The surface this antibody covered was mostly helical, with acidic and polar side chains set among a few hydrophobic ones and an arginine. It belongs to the HTH TFE/IIEalpha-type domain of transcription factor E from Methanococcus aeolicus.

Target: NNPIIQQVLLEILGDDINGFNVLEALTELTEVTDDEISRQLDLKLNTVRKLLYKLYDARLVDYNREKDEETNWYSYTWRATFTKLP

Starting antibody Fv: VH: QVQLQQSGPRLVRPSQTLSLTCAISGDSISKFLRVWSWIRQSPSRGLEWLGRTRYLNQWQNKYAVSVESRITVNPDTSRNQFTLQLNSVTPEDTALYYCAREGIGRTQGDAFAYWGQGTLVTVSS VL: QSALTQPASVSGSPGQSITISCTGTSSDIGASDGVHWYQQHPDKAPKVLLYEVSKRPSGVSSRFSGSKSGNTASLTISGLQAEDQADYHCQSRASDGRRVFGGGTKLTVL

Predicted complex (target, then binder):
């Protein structure tokens, strides 16, 4: 409902429906991994990752990073920085 | 809470079309990330996923290979329901039919979290 | 689209542990952690028992555990109880987005 947010989304994503769907998934699922978004939207993982970083650079999404002490691998969960798209 | 209520005939003759309806309460059929499926169960084949519909910018259907030439799953947003149509049935299509919704997010993944009450359909002469 | 392979039946006595296997292919069980287990009592719809290999929904006893190695998933029930007598179904998300169930396993207690 915020026309400024809508304008920013159009400038960042243009008519790329996948980017809008990724952001909407984050508002509905709250905190999810890129893999979950990939499965839910039937998108390749690389496509989801590129979109998440584009949205991150625009400050529309953020992530939490957690290190698994047993494996030393990091896991990332993503969230929108606002509650709902118009 | 989400509830799925099934309806439809229990006896269908061979070569006819099996048609079942699943009415949804506590949710909306076109809501984002909702996946609506039909599943059947028989003693010889156990549980068998038949197909699903979902709305993601447009209605998207996917069907099991074993039935894809005969099946249609139709959403109806005005009645908040979805239907199964299975054409050209044979006695092998006799089964207990369920509608179901997948889980969403991290609480149940895409497991089938909500099930209708089941409809036993017999296909015989 | 072949069904996943489960034993037709297993049995155990109260207090014992039992394991039910579910074997598929690299295109389903082996493709991802999208592997789920359902418990079904007579005349009832299946209920999610485990999801994503080993995760338990709220209200499911810790006596139920799951694992996966290669193309085989396993459900283990420890401390077997009479109410565990039921049918158990595994289900996978295939790599093409279709869903595949196993043939089901009837668990008899005693």
């Amino acid at each position: 409902n915020n026309p400024i947010i809508q304008q920013v989304l159009l400038e960042i994503l243009g008519d790329d429906i996948n980017g809008f769907n990724v952001l909407e998934a984050l508002t509905e699922l709250t905190e999810v991994t890129d893999d979950e978004i990939s499965r839910q939207l039937d998108l390749k993982l690389n496509t989801v990752r590129k979109l998440l970083y584009k949205l991150y650079d625009a400050r529309l999404v953020d992530y939490n990073r957690e290190k698994d002490e047993e494996t030393n691998w990091y896991s990332y969960t993503w969230r929108a920085t606002f509650t709902k798209l118009p | 809470q989400v509830q799925l209520q099934q309806s439809g005939p229990r006896l269908v003759r061979p070569s006819q079309t099996l048609s079942l309806t699943c009415a949804i309460s506590g949710d909306s059929i076109s809501k984002f990330l909702r996946v609506w499926s039909w599943i059947r169960q028989s003693p010889s084949r156990g549980l068998e996923w038949l197909g699903r519909t979902r709305y993601l910018n447009q209605w998207q259907n996917k069907y099991a290979v074993s039935v894809e030439s005969r099946i249609t799953v139709n959403p109806d947003t005005s009645r908040n329901q979805f239907t199964l149509q299975l054409n050209s049935v044979t006695p092998e299509d006799t089964a207990l039919y369920y509608c179901a919704r997948e889980g969403i997010g991290r609480t149940q993944g895409d497991a089938f979290a909500y099930w209708g009450q089941g409809t036993l359909v017999t296909v015989s002469s | 689209q072949s069904a996943l392979t489960q034993p037709a039946s297993v049995s155990g006595s109260p207090g014992q542990s039992i394991t039910i296997s579910c074997t598929g292919t690299s295109s389903d069980i082996g493709a991802s952690d999208g592997v789920h287990w359902y418990q079904q009592h007579p005349d009832k719809a299946p209920k999610v028992l485990l999801y994503e290999v080993s995760k338990r929904p709220s209200g499911v006893s810790s006596r139920f555990s799951g694992s996966k190695s290669g193309n085989t998933a396993s459900l283990t029930i420890s401390g077997l109880q009479a109410e565990d007598q039921a049918d158990y179904h595994c289900q996978s998300r295939a790599s093409d987005g279709r869903r595949v169930f196993g043939g089901g396993t009837k668990l008899t207690v005693l």

Antibody residues carry HC or LC for the heavy or light chain and are numbered sequentially along each chain, while residues without a prefix are the target's. Every structure and outcome here was computed, not measured. Each design was made from the best one so far, called the template.

The first design, HC L33G/R106M, was a far poorer predicted binder than the starting antibody. HC L33 in CDR-H1 had rested against L29, while HC R106 in CDR-H3 had lain against V32 and hydrogen-bonded to the E31 backbone. Glycine offers no side chain and methionine's cannot donate that bond, but no reliable complex emerged to show which loss mattered.

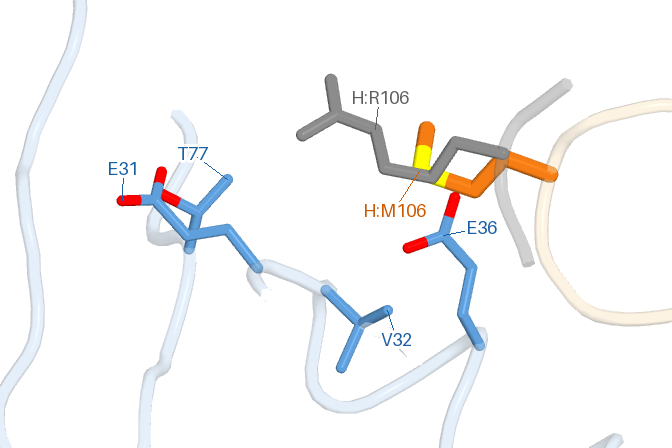
HC R106M near E31, V32, E36 and T77, with the old side chain gray, the new one orange and target residues blue. Only one of the repeated predictions is pictured each time, with dashes for its possible hydrogen bonds; a bond that most other predictions lack is treated as absent in the text.

HC R54L/LC R93Y was predicted to be advantageous and became the template. In CDR-H2, leucine gave up a hydrogen bond to the Q40 backbone. In CDR-L3, tyrosine kept the contact with R39 without putting two positive charges together, a plausible benefit. Salt bridges also formed from HC K62 to D42 and from HC D110 to R39.

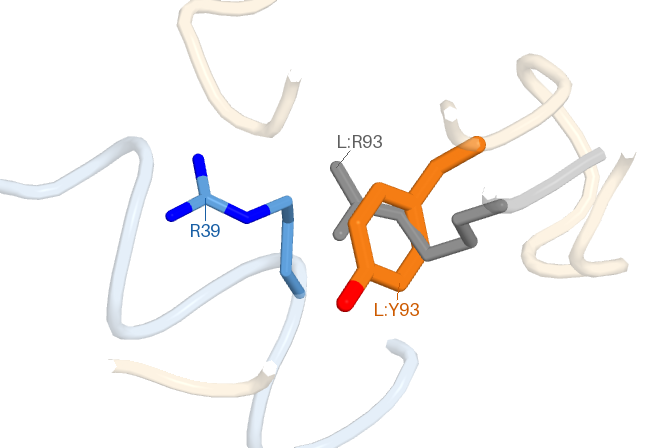
LC R93Y beside target R39.

LC G34E/D96F was predicted to be severely damaging. LC G34 in CDR-L1 had only grazed D35 and R39, as LC D96 in CDR-L3 had grazed D42. The larger side chains may have lacked room, though the antibody could not be placed with enough certainty to tell.

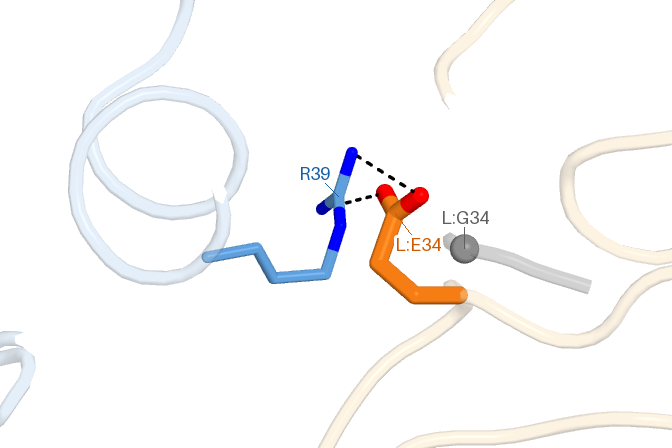
LC G34E with target R39.

Pairing HC G105E/LC S32D gave a much poorer predicted binder, with no dependable pose. The CDR-H3 glycine had sat lightly by L29, and the CDR-L1 serine by D35 and R39. Both replacements brought negative charge toward an already acidic surface, so repulsion was one possible cause.

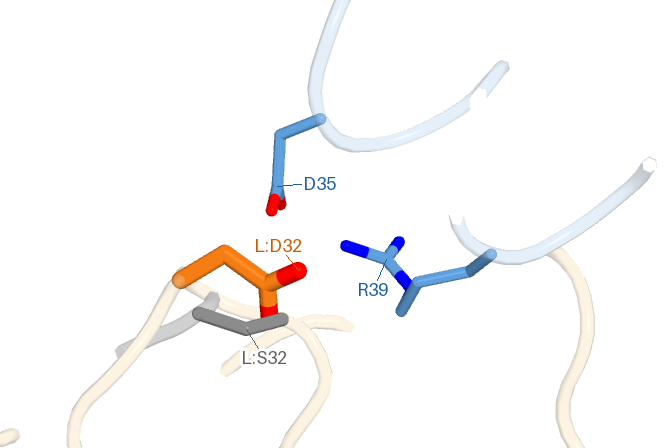
LC S32D laid onto the template's pose, near D35 and R39.

On its own, HC R52S was predicted to be highly damaging. This CDR-H2 arginine had formed a salt bridge with D42, which a short, neutral serine cannot reproduce. The modelled complex became uncertain without it, suggesting that the charge pair was an anchor.

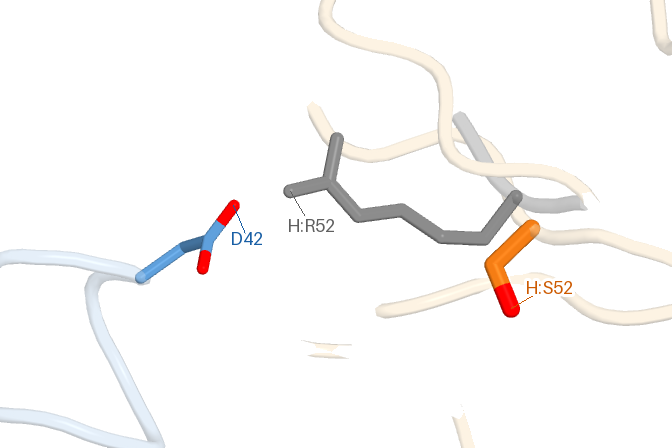
HC R52S and target D42.

HC L33P/LC G34I made a far poorer predicted binder whose position on the target was unresolved. HC L33 had nestled against A25, L29 and Q40. Proline could have cost that packing or bent the loop, while isoleucine could have crowded the space beside D35 and R39.

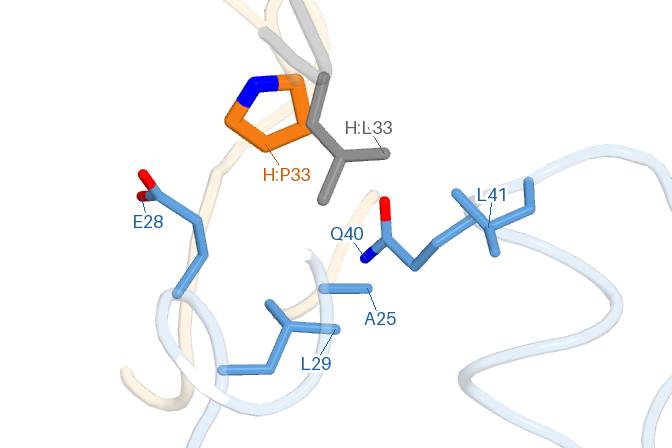
HC L33P overlaid on the template's pose, among A25, E28, L29, Q40 and L41.

LC S32G was predicted to be tolerated, with little change either way, and was not carried forward. Serine had only brushed D35 and R39, and glycine still brushed D35, so there was apparently little to lose. New contacts elsewhere, including a salt bridge from LC K55 to E36, brought no clear gain.

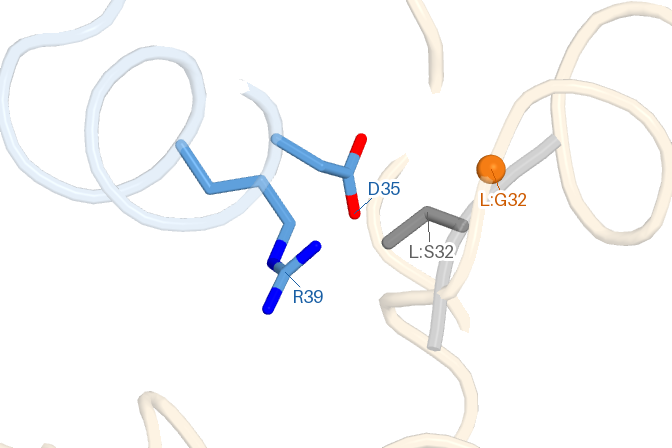
LC S32G next to D35 and R39.

The design with HC N57V/LC D96R was a much poorer predicted binder. In CDR-H2, valine preserved the packing against I17 but lost asparagine's hydrogen bond to N21. The new arginine, despite its complementary charge, remained only marginally in touch with D42. The missing bond may have mattered, but neither replacement was tested alone.

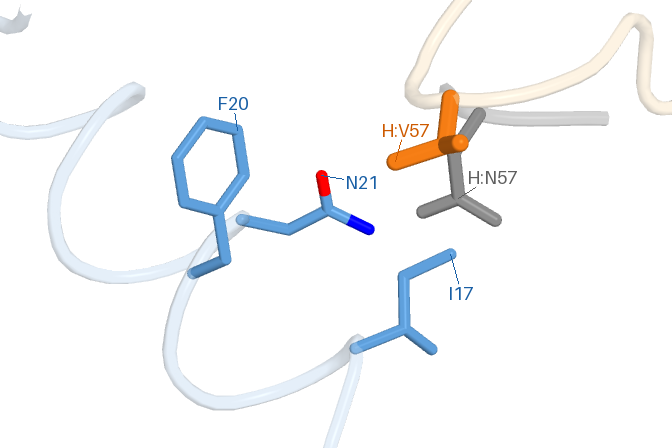
HC N57V with I17, F20 and N21.

HC E102R/LC D96S produced a better predicted binder, and both replacements entered the template. The CDR-H3 glutamate had made no lasting target contact, whereas arginine hydrogen-bonded to the backbones of R39 and Q40 and formed a salt bridge with D42. Serine gave up the faint contact with D42. Together they made the antibody less negative near that aspartate, which probably suited it.

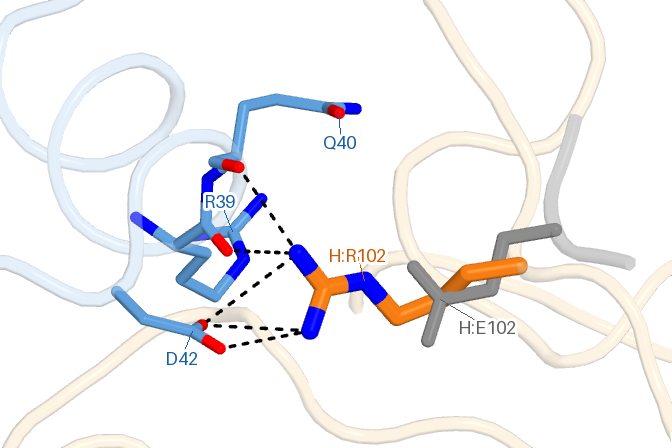
HC E102R alongside R39, Q40 and D42.

HC D110Y/LC S32Q was predicted to be strongly damaging. In CDR-H3, tyrosine leaned on E36 and Q40 in place of aspartate's salt bridge to R39. Glutamine touched R39 but lacked the hydrogen bonds that LC S32 made to D35 and R39 in this template. Packing seemed a poor substitute for those polar interactions.

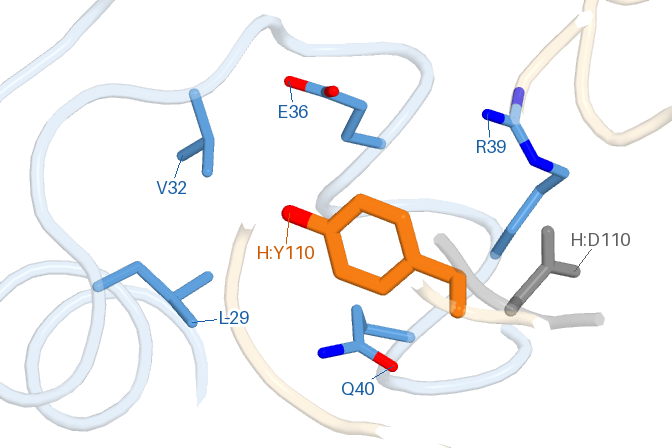
HC D110Y among L29, V32, E36, R39 and Q40.

With HC R102H/LC Y93E, the antibody was a far poorer predicted binder and had no trustworthy pose. Histidine, shorter and mostly neutral, was unlikely to match arginine's reach to D42 and the backbones of R39 and Q40. Glutamate removed the ring that had lain against R39 and added negative charge near D42.

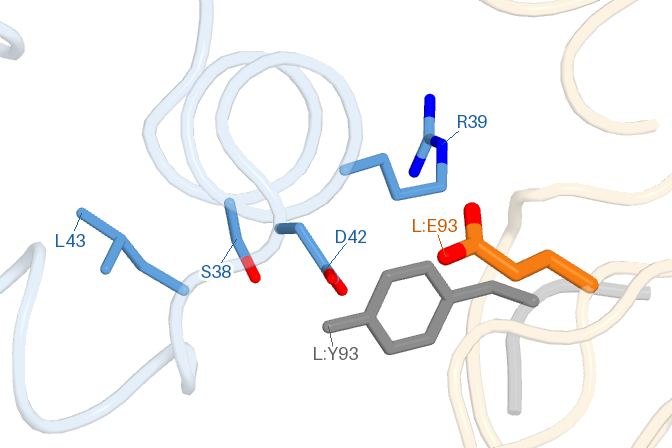
LC Y93E near S38, R39, D42 and L43.

The reversion HC L54R was predicted to be advantageous and gave the new template. Leucine had merely skimmed Q40, L41 and D42, while arginine hydrogen-bonded to the Q40 and L41 backbones and paired with the charge of D42. This hinted that the earlier joint gain had come from LC R93Y, although the background had since changed.

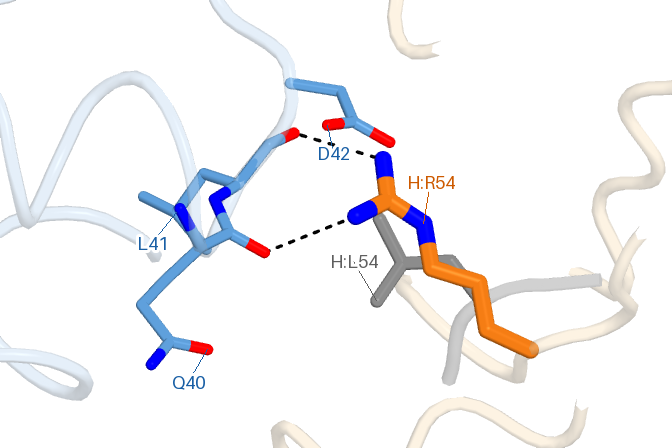
HC L54R beside Q40, L41 and D42.

HC L56Y yielded a poorer predicted binder. The CDR-H2 leucine had fitted against N21 and L41. Tyrosine kept the L41 contact and hydrogen-bonded to the Q40 backbone, but HC R54 lost its own bond to that backbone, so the larger ring may have competed with its neighbour.

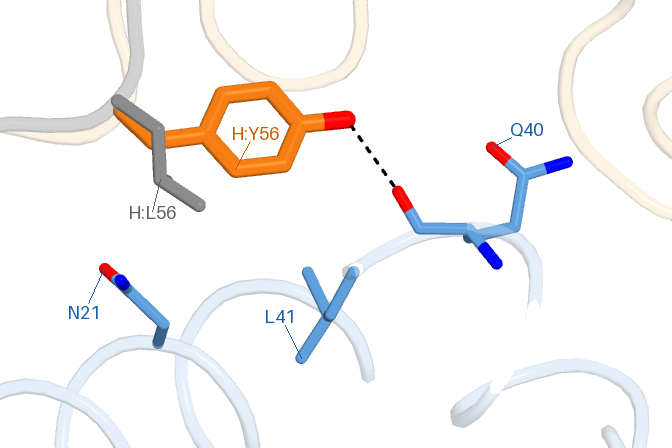
HC L56Y with N21, Q40 and L41.

HC G105L/LC E52R was predicted to be very damaging. Leucine gained packing against L29, and the CDR-L2 arginine swapped glutamate's salt bridge with R39 for one with E36. Those contacts looked reasonable, but LC K55 lost its bridge to E36 and LC S32 its hydrogen bonds. A disturbed polar network or lost glycine flexibility could have been responsible.

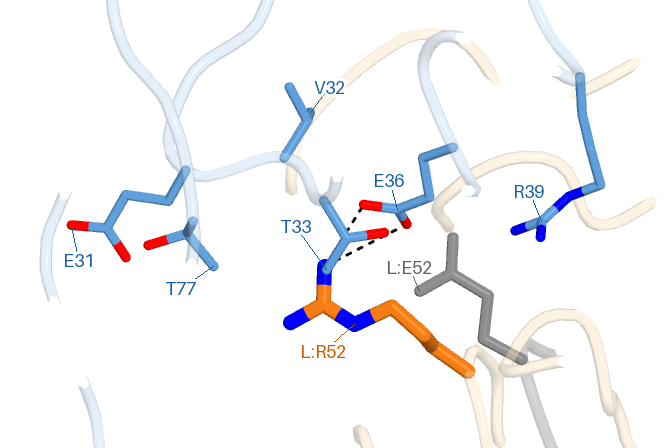
LC E52R amid E31, V32, T33, E36, R39 and T77.

The single replacement HC F32R made a poorer predicted binder. In CDR-H1, phenylalanine had spread across E24, A25 and E28, whereas arginine engaged only E24, through packing and a salt bridge. Acidic as it was, this stretch of helix appeared to prefer a broad ring to an opposite charge.

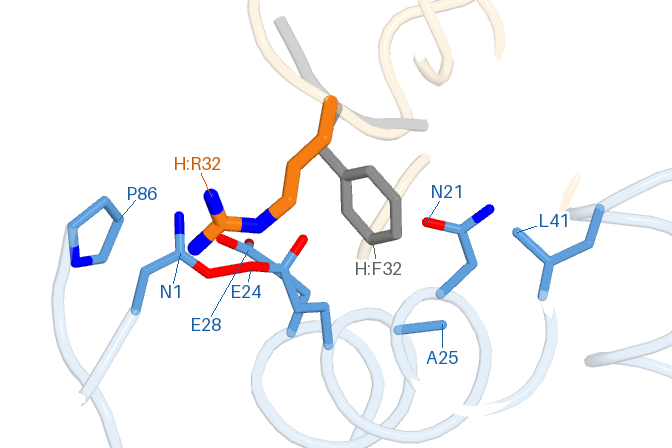
HC F32R with nearby target residues including N21, E24, A25, E28 and L41.

LC S32N/D33E was predicted to be tolerated, leaving the template as it was. Asparagine kept only glancing contact where serine had hydrogen-bonded to D35 and R39. Glutamate retained the bond from its own backbone to D35 and eased the close approach of like charges, so the effects may have cancelled.

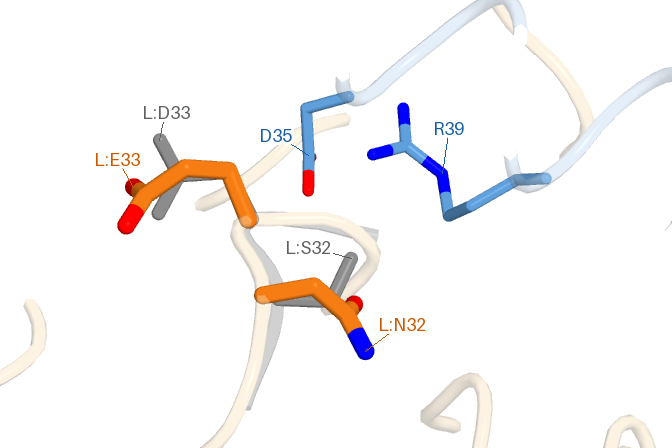
LC S32N/D33E near D35 and R39.

The best design overall was the template left by HC L54R. It differed from the start by HC E102R/LC R93Y/LC D96S and was a far better predicted binder, with a confidently modelled interface.

Final antibody Fv: VH: QVQLQQSGPRLVRPSQTLSLTCAISGDSISKFLRVWSWIRQSPSRGLEWLGRTRYLNQWQNKYAVSVESRITVNPDTSRNQFTLQLNSVTPEDTALYYCARRGIGRTQGDAFAYWGQGTLVTVSS VL: QSALTQPASVSGSPGQSITISCTGTSSDIGASDGVHWYQQHPDKAPKVLLYEVSKRPSGVSSRFSGSKSGNTASLTISGLQAEDQADYHCQSYASSGRRVFGGGTKLTVL

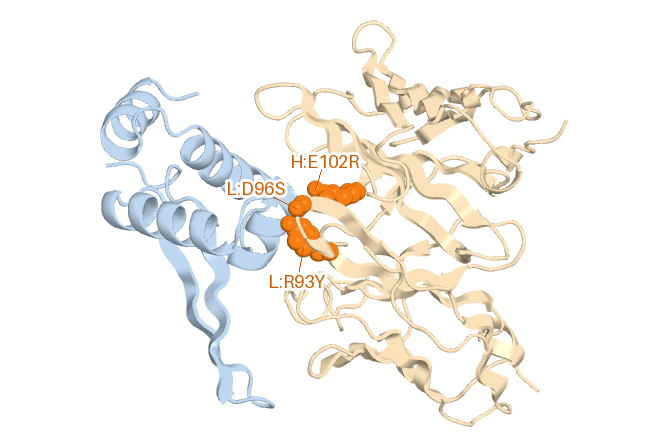
The whole final complex, with the target pale blue, the antibody pale orange and side chains that differ from the start as orange spheres.

The predictions favored arginines around D42 and the backbone from R39 to L41. In the final model, HC R52, HC R54 and LC R99 paired with D42, while HC R102 bonded to the Q40 backbone. The side chain of R39 called for different partners: acids at HC D110 and LC E52, and a neutral ring at LC Y93, though that evidence came from paired replacements. Along the helix from I17 to L29, the favored arrangement was hydrophobic packing by HC F32, HC L33 and HC L56, with HC N57 supplying a hydrogen bond to N21.

The predictions argued against serine at HC 52, arginine at HC 32 and tyrosine at HC 56, and every design that enlarged HC G105 or LC G34 fared badly, always alongside another replacement. LC S32 and LC D33 allowed some variation. A new salt bridge or hydrogen bond was no guarantee of better predicted binding when it came at the expense of existing contacts.